Designing a nanobody against a STAS-like domain

The site on this STAS-like domain-containing protein from Nitrobacteraceae posed a problem of mixed chemistry. Its largely helical surface set greasy side chains among serines, amides and acids, and a binder had to cover the former without burying the latter unpaired. All structures and outcomes here were computed, and none was measured.

Target: MVMEMRERIVVARTSGRADTAEQGSRLYDALCNALARRDVIVELDFQSITTATSSFANLAFVQLLTRWPLAELKHRLRVVNSTRQINEMIKSRLEREGNSGKAVA

Starting nanobody: QVQLVEYGGGSVQAGGYLRLSCVASGSNFFILKLGWYRQAPGKERELVASIKLTRKTVYADSVKGRFTISRDNAKNTVYLQMNSLKPEDTAVYYCAAKVLVDGETTYWGQGTQVTVSS

Predicted starting complex, target first:
Amino acid sequence: MVMEMRERIVVARTSGRADTAEQGSRLYDALCNALARRDVIVELDFQSITTATSSFANLAFVQLLTRWPLAELKHRLRVVNSTRQINEMIKSRLEREGNSGKAVA
Amino acid sequence: QVQLVEYGGGSVQAGGYLRLSCVASGSNFFILKLGWYRQAPGKERELVASIKLTRKTVYADSVKGRFTISRDNAKNTVYLQMNSLKPEDTAVYYCAAKVLVDGETTYWGQGTQVTVSS
Repeated sequence: MVMEMRERIVVARTSGRADTAEQGSRLYDALCNALARRDVIVELDFQSITTATSSFANLAFVQLLTRWPLAELKHRLRVVNSTRQINEMIKSRLEREGNSGKAVA
Repeated sequence: QVQLVEYGGGSVQAGGYLRLSCVASGSNFFILKLGWYRQAPGKERELVASIKLTRKTVYADSVKGRFTISRDNAKNTVYLQMNSLKPEDTAVYYCAAKVLVDGETTYWGQGTQVTVSS
């Protein structure tokens, strides 16, 4: 059996909280390192974090659009143990900046 | 805070070429759009070329086919290759960056003089 490559990032251990641009930049760096391998699926674990700011989401996730198209990020990033607020913050920020074409599921 | 520094301006004969670069520096920022603007004496500042994070480009009609904008996201650098220069290209060229953190902010460089002689 060929297993897909998965890498888990525990957000609280990587950035501490999801409140500032600096915390977002730290998560961005970890995401870039993990995503550098084309076949890696990145599991983002938001355990212990209930809210994320727009500054955090911009620096951690929207910045990834400088390197990867939105469709690829949708396939390769998996958010777990999060909240509705976090999910909507990430989704809305990514779609605002990345949506200029159709996504392929 | 983001700082922009332009390089590569100077004087050249008509028909010549120049390559401008602009390096952005700072912490905890990323750039949605980079652009080059120019201002000749007595004229308003005008867009020359811009490039988005998706790498889509826009050019002023007066420079299409002669100028090429590109960006290196790893170096936070934008380039403007200027070929077939004409005296009417003489201006101060400014680098501009639309940066996203909490909201959008535009930063400008100090400008670099380009002079094209007949």

Numbering is sequential along each chain, rather than by an antibody scheme. Swaps always refer to the binder, and each candidate was compared with its parent, the best design up to that point. The starting nanobody had no reliable pose on the target.

The first candidate, N28R, replaced a CDR1 asparagine with no assignable contacts. Predicted binding went down. The longer, charged side chain left the pose uncertain, so no contact could explain the loss.

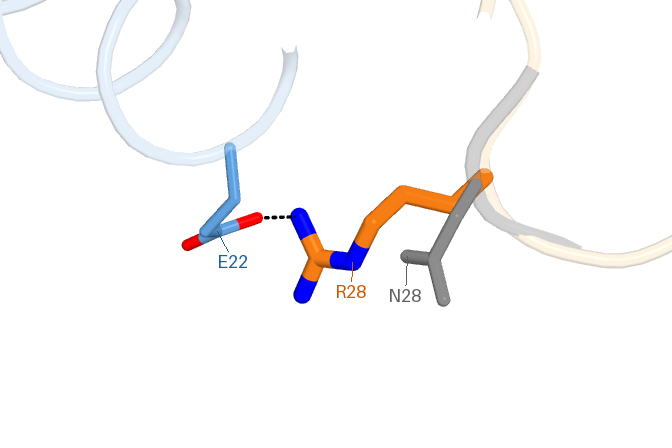
N28R near target E22, with the old binder overlaid on the new pose; old side chains are gray, new ones orange and target residues blue. The close-ups each come from a single predicted structure, whose polar contacts are dashed; some don't hold up in repeat predictions, and the text doesn't count them.

K56R exchanged one positive residue for another in CDR2, again with no known partner. The swap was neutral for predicted affinity, and the binder still had no settled position.

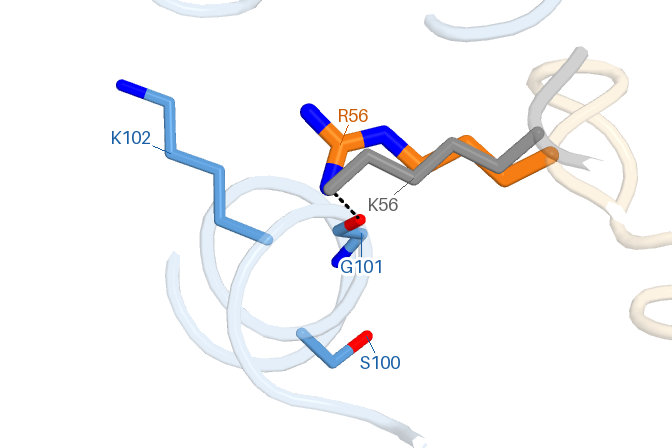
K56R with target S100, G101 and K102.

L34M replaced a CDR1 leucine whose contacts were likewise undefined. Here modelled binding improved, and the candidate became the parent. A credible pose emerged, although M34 itself made no consistent contact with the target. This position usually faces into the nanobody core, so the flexible methionine may have helped by changing how the loops were supported.

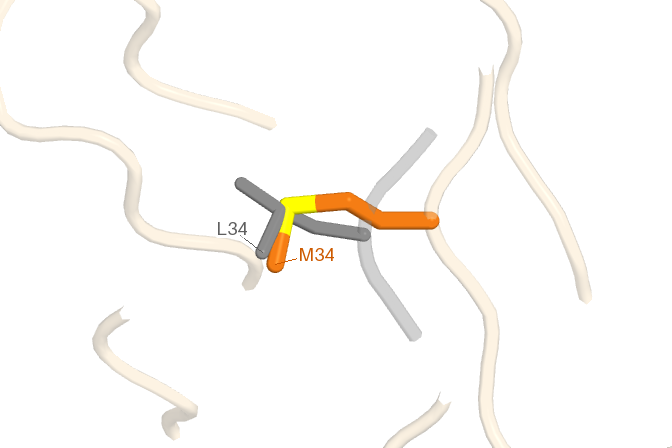
L34M, with no target residue close enough to draw.

K56R was tried on this new parent, where the lysine had no persistent partner. Predicted binding stayed level, and the swap was dropped. The arginine reached target A103, but that small contact apparently added little.

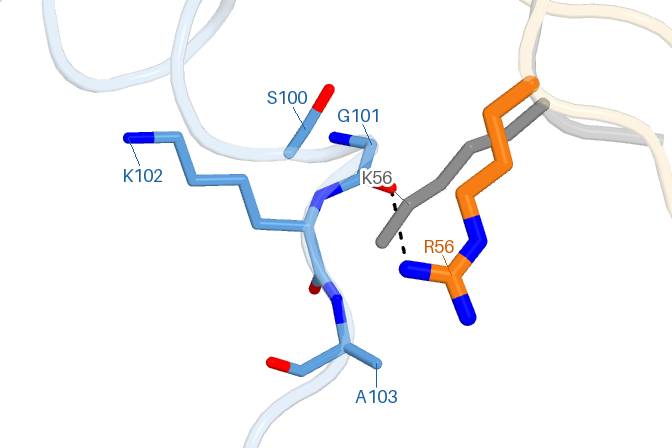
K56R with target S100, G101, K102 and A103.

F30Y/T54S/L100I altered all three CDRs. F30 had rested against target N58, L59, V62 and Q63, T54 had brushed target E97, G98 and S100, and L100 had leaned on target N58. Together the swaps sharply reduced predicted affinity. The pose became unreliable despite their conservative chemistry, and no single swap could be blamed.

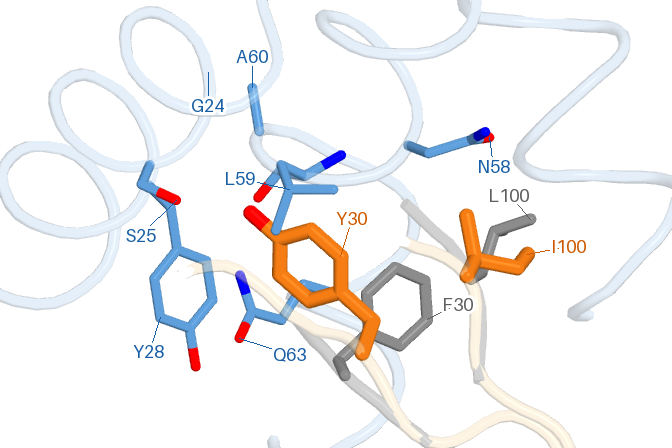
F30Y and L100I overlaid on the parent's pose, near target N58, L59 and Q63.

F29Q put an amide in place of a CDR1 ring that only grazed target L59 and Q63. Modelled binding suffered badly, and no dependable pose remained. Such light contact hardly explained the loss, so the ring may have been shaping the loop.

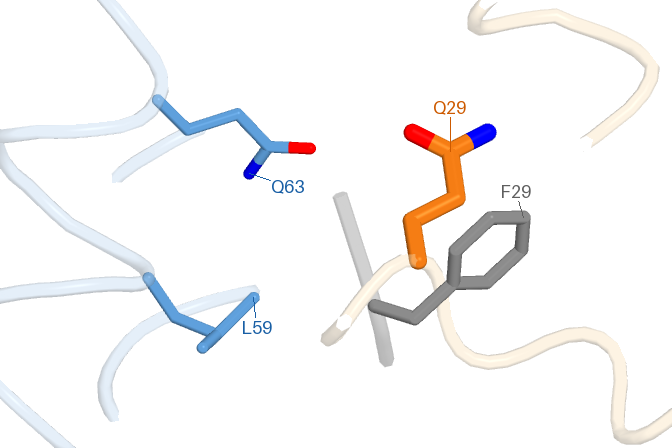
F29Q with target L59 and Q63.

F30G removed the neighbouring ring from its place against target N58, L59, V62 and Q63. Predicted binding barely moved, and the parent was retained. The glycine held no lasting contact, and the pose shifted, bringing binder F29 onto target A21, E22 and L59. Binder L53 left target L65, while binder N28 and N73 lost hydrogen bonds to target S25 and the T66 backbone, respectively. The gains and losses seemed to cancel.

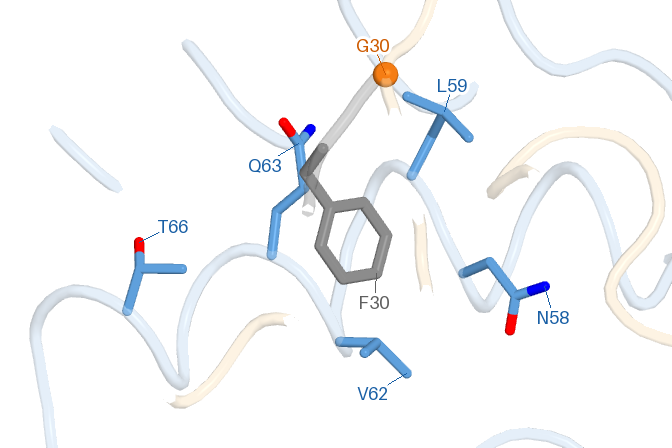
F30G with target N58, L59, V62, Q63 and T66.

L100F enlarged the CDR3 residue lying against target N58. The swap lowered predicted affinity and left the pose in doubt. A rigid ring may have fitted this polar spot less well than leucine.

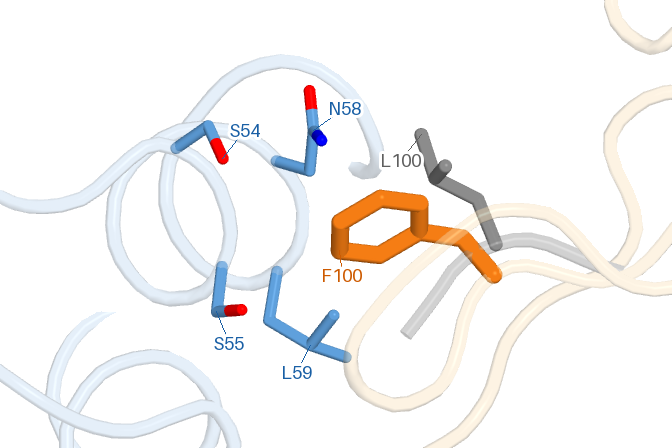
L100F with target S54, S55, N58 and L59.

F29L replaced the ring skimming target L59 and Q63 with a smaller hydrophobic group. Modelled binding suffered, and the pose was again uncertain. Leucine cost less than glutamine had, suggesting that both greasiness and the ring's shape mattered here.

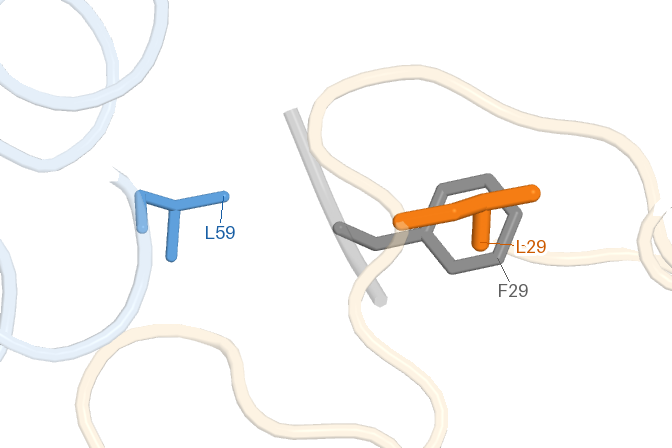
F29L overlaid on the parent's pose, beside target L59.

F30Q/L53W/D102N changed the ring covering target N58, L59, V62 and Q63, a CDR2 leucine on target L65, and a CDR3 aspartate just reaching target S54 and S55. Predicted binding fell steeply, and no trustworthy pose was found. Added polarity, added bulk or lost charge could each have been responsible.

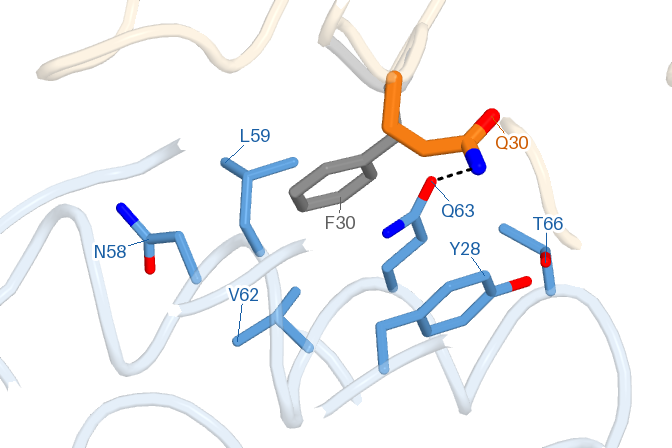
F30Q, one of the three swaps, with target N58, L59, V62 and Q63.

F30V put a small branched side chain where the ring met target N58, L59, V62 and Q63. The swap greatly enhanced predicted affinity and was carried forward. Valine touched only target L59 and Q63, but CDR2 engaged more fully: binder K52 and R55 hydrogen-bonded to the backbone of target S100 and T66, respectively, and binder K56 settled against target G101. Valine probably let the binder seat better than phenylalanine did, while keeping packing that glycine could not supply.

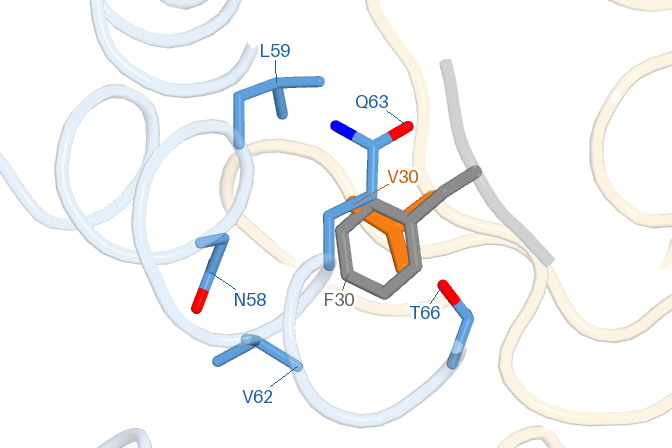
F30V with target N58, L59, V62, Q63 and T66.

L100F was then tested on the V30 parent, whose leucine still lay on target N58. Modelled binding suffered heavily. The ring spread across target S54, S55 and N58, but binder V101 lost its backbone hydrogen bond to target N58, and binder N28 left target A21. The extra bulk apparently displaced more useful interactions.

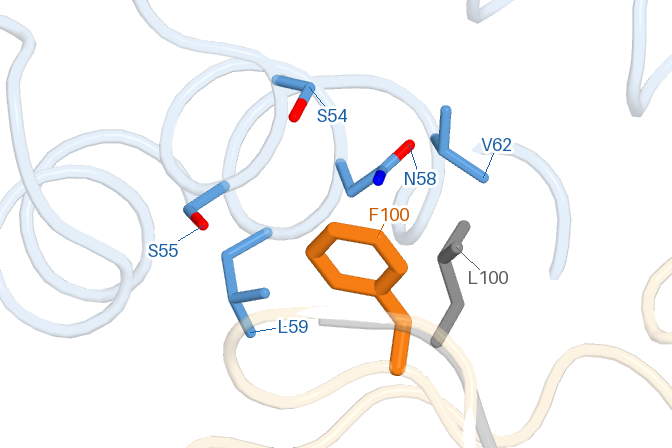
L100F with target S54, S55, N58, L59 and V62.

V101S changed the CDR3 residue whose backbone bonded to target N58. Predicted binding dropped far below the parent's. Serine lost that bond and only brushed target A21, S55 and L59. The backbone of binder D102 gained a bond to target S55, but the K52 and R55 hydrogen bonds disappeared, as did a salt bridge from binder E104 to target R96. Valine's side chain had probably helped position the whole interface.

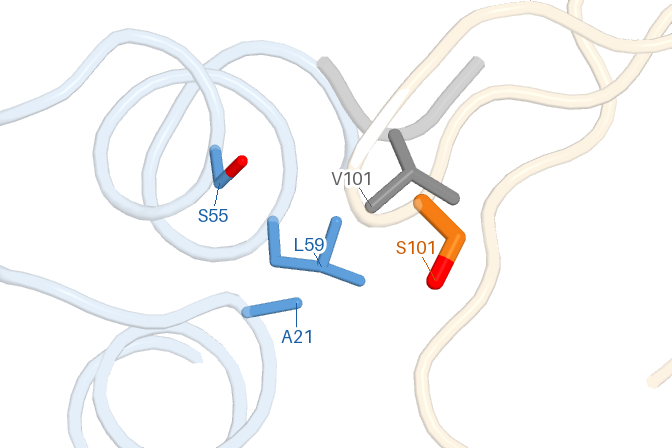
V101S with target A21, S55 and L59.

V101T kept the branched shape of that valine, with its backbone bond to target N58, but exchanged a methyl for a hydroxyl. The swap markedly reduced predicted affinity. The bond survived, and binder D102 gained packing and a hydrogen bond with target S55, although binder N28 left target A21. With serine, this suggested that position 101 needed a nonpolar side chain near target A21 and L59, and that the backbone bond alone was insufficient.

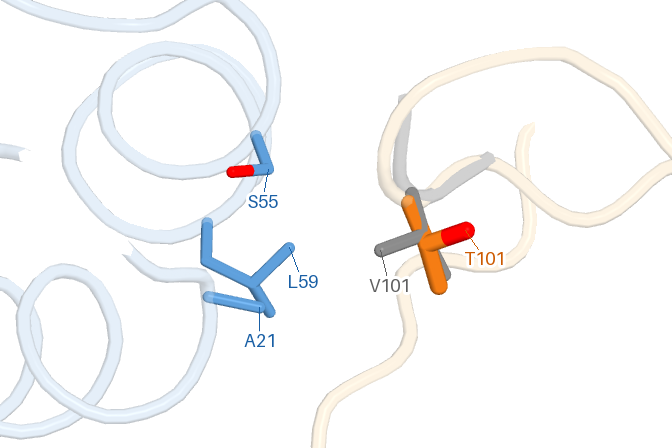
V101T with target A21, S55 and L59.

N28L/K52R/L53I came next. N28 had touched target A21 and E22 and hydrogen-bonded to target S25, K52 had bonded to the target S100 backbone, and L53 had covered target L65 and T66. Modelled binding improved, and this candidate became the parent. L28 rested on target E22, R52 only skimmed target S100 and G101, I53 kept the leucine's partners, and binder T54 gained packing on target G98. Better nonpolar fit may have outweighed the lost hydrogen bonds, but no swap could be credited alone.

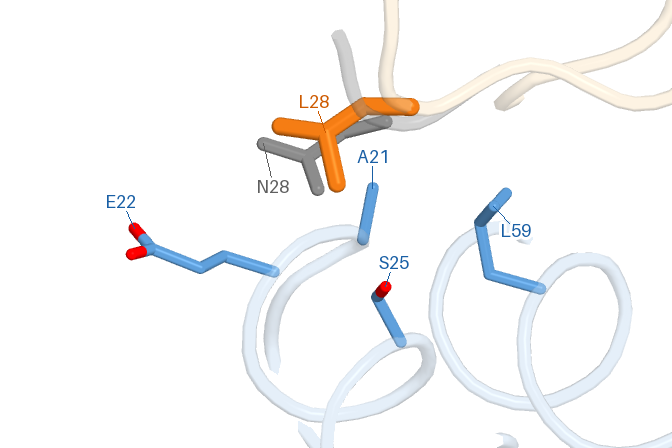
N28L, one of the three swaps, with target A21, E22, S25 and L59.

L100F was applied to this parent too, replacing the leucine on target N58. Predicted binding declined. The ring again covered target S54, S55 and N58, and binder I53 reached target V62. However, the V101 backbone bond to target N58 broke, as did a bond from binder K56 to the target G101 backbone. Crowding around target N58 was again the likely cause.

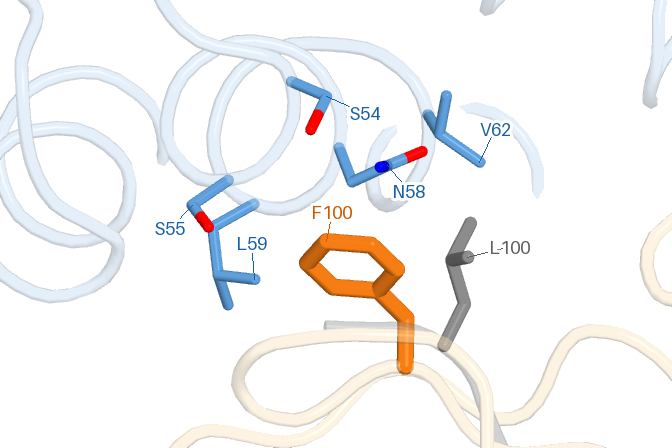
L100F with target S54, S55, N58, L59 and V62.

T54N placed an amide where the CDR2 threonine met target G98. The swap was neutral for predicted affinity and was not kept. Asparagine held that contact and hydrogen-bonded to the backbone of target G98 and S100, while binder R52 packed against target G101. Binder K56 lost its bond to target G101, so the changes probably offset one another.

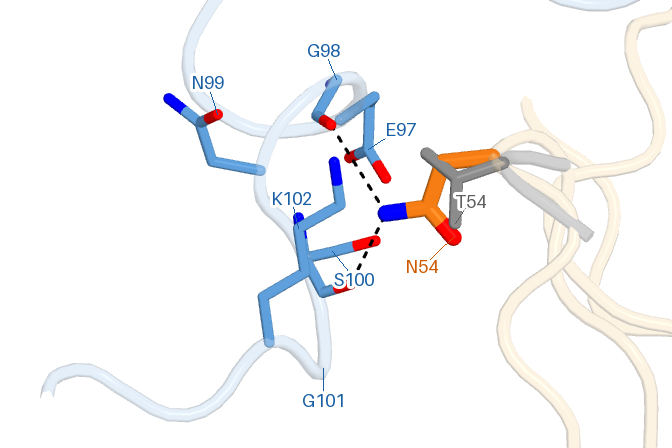
T54N with target residues E97 through K102.

The best design overall carried N28L/F30V/L34M/K52R/L53I. It had a confidently modelled interface and far better predicted binding than the start.

Final nanobody: QVQLVEYGGGSVQAGGYLRLSCVASGSLFVILKMGWYRQAPGKERELVASIRITRKTVYADSVKGRFTISRDNAKNTVYLQMNSLKPEDTAVYYCAAKVLVDGETTYWGQGTQVTVSS

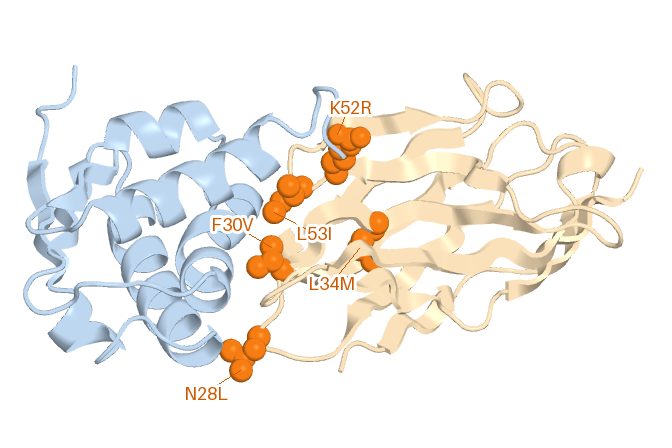
The final complex, with the target pale blue, the binder pale orange and side chains changed from the start as orange spheres.

The predictions favored compact nonpolar side chains against the target's helices: valine at binder position 30 on target L59 and Q63, leucine at 100 on target N58, and valine at 101 with its backbone bonded to target N58. They also favored phenylalanine at binder position 29 and methionine at 34, probably for loop support. Binder L28 on target E22 and I53 on target L65 and T66 were supported only as a group with R52.

Around that centre, binder L32 and T54 packed on target E97 and G98, while binder K56, framework N73 and D102 hydrogen-bonded to the target G101 backbone, T66 backbone and S54, respectively. Binder E104 sat close to target E97, a possible repulsion left untested. The predictions argued against phenylalanine at binder position 100, a hydroxyl at 101 and loss of the ring at 29, and they gave no reward for extra contacts that displaced existing ones.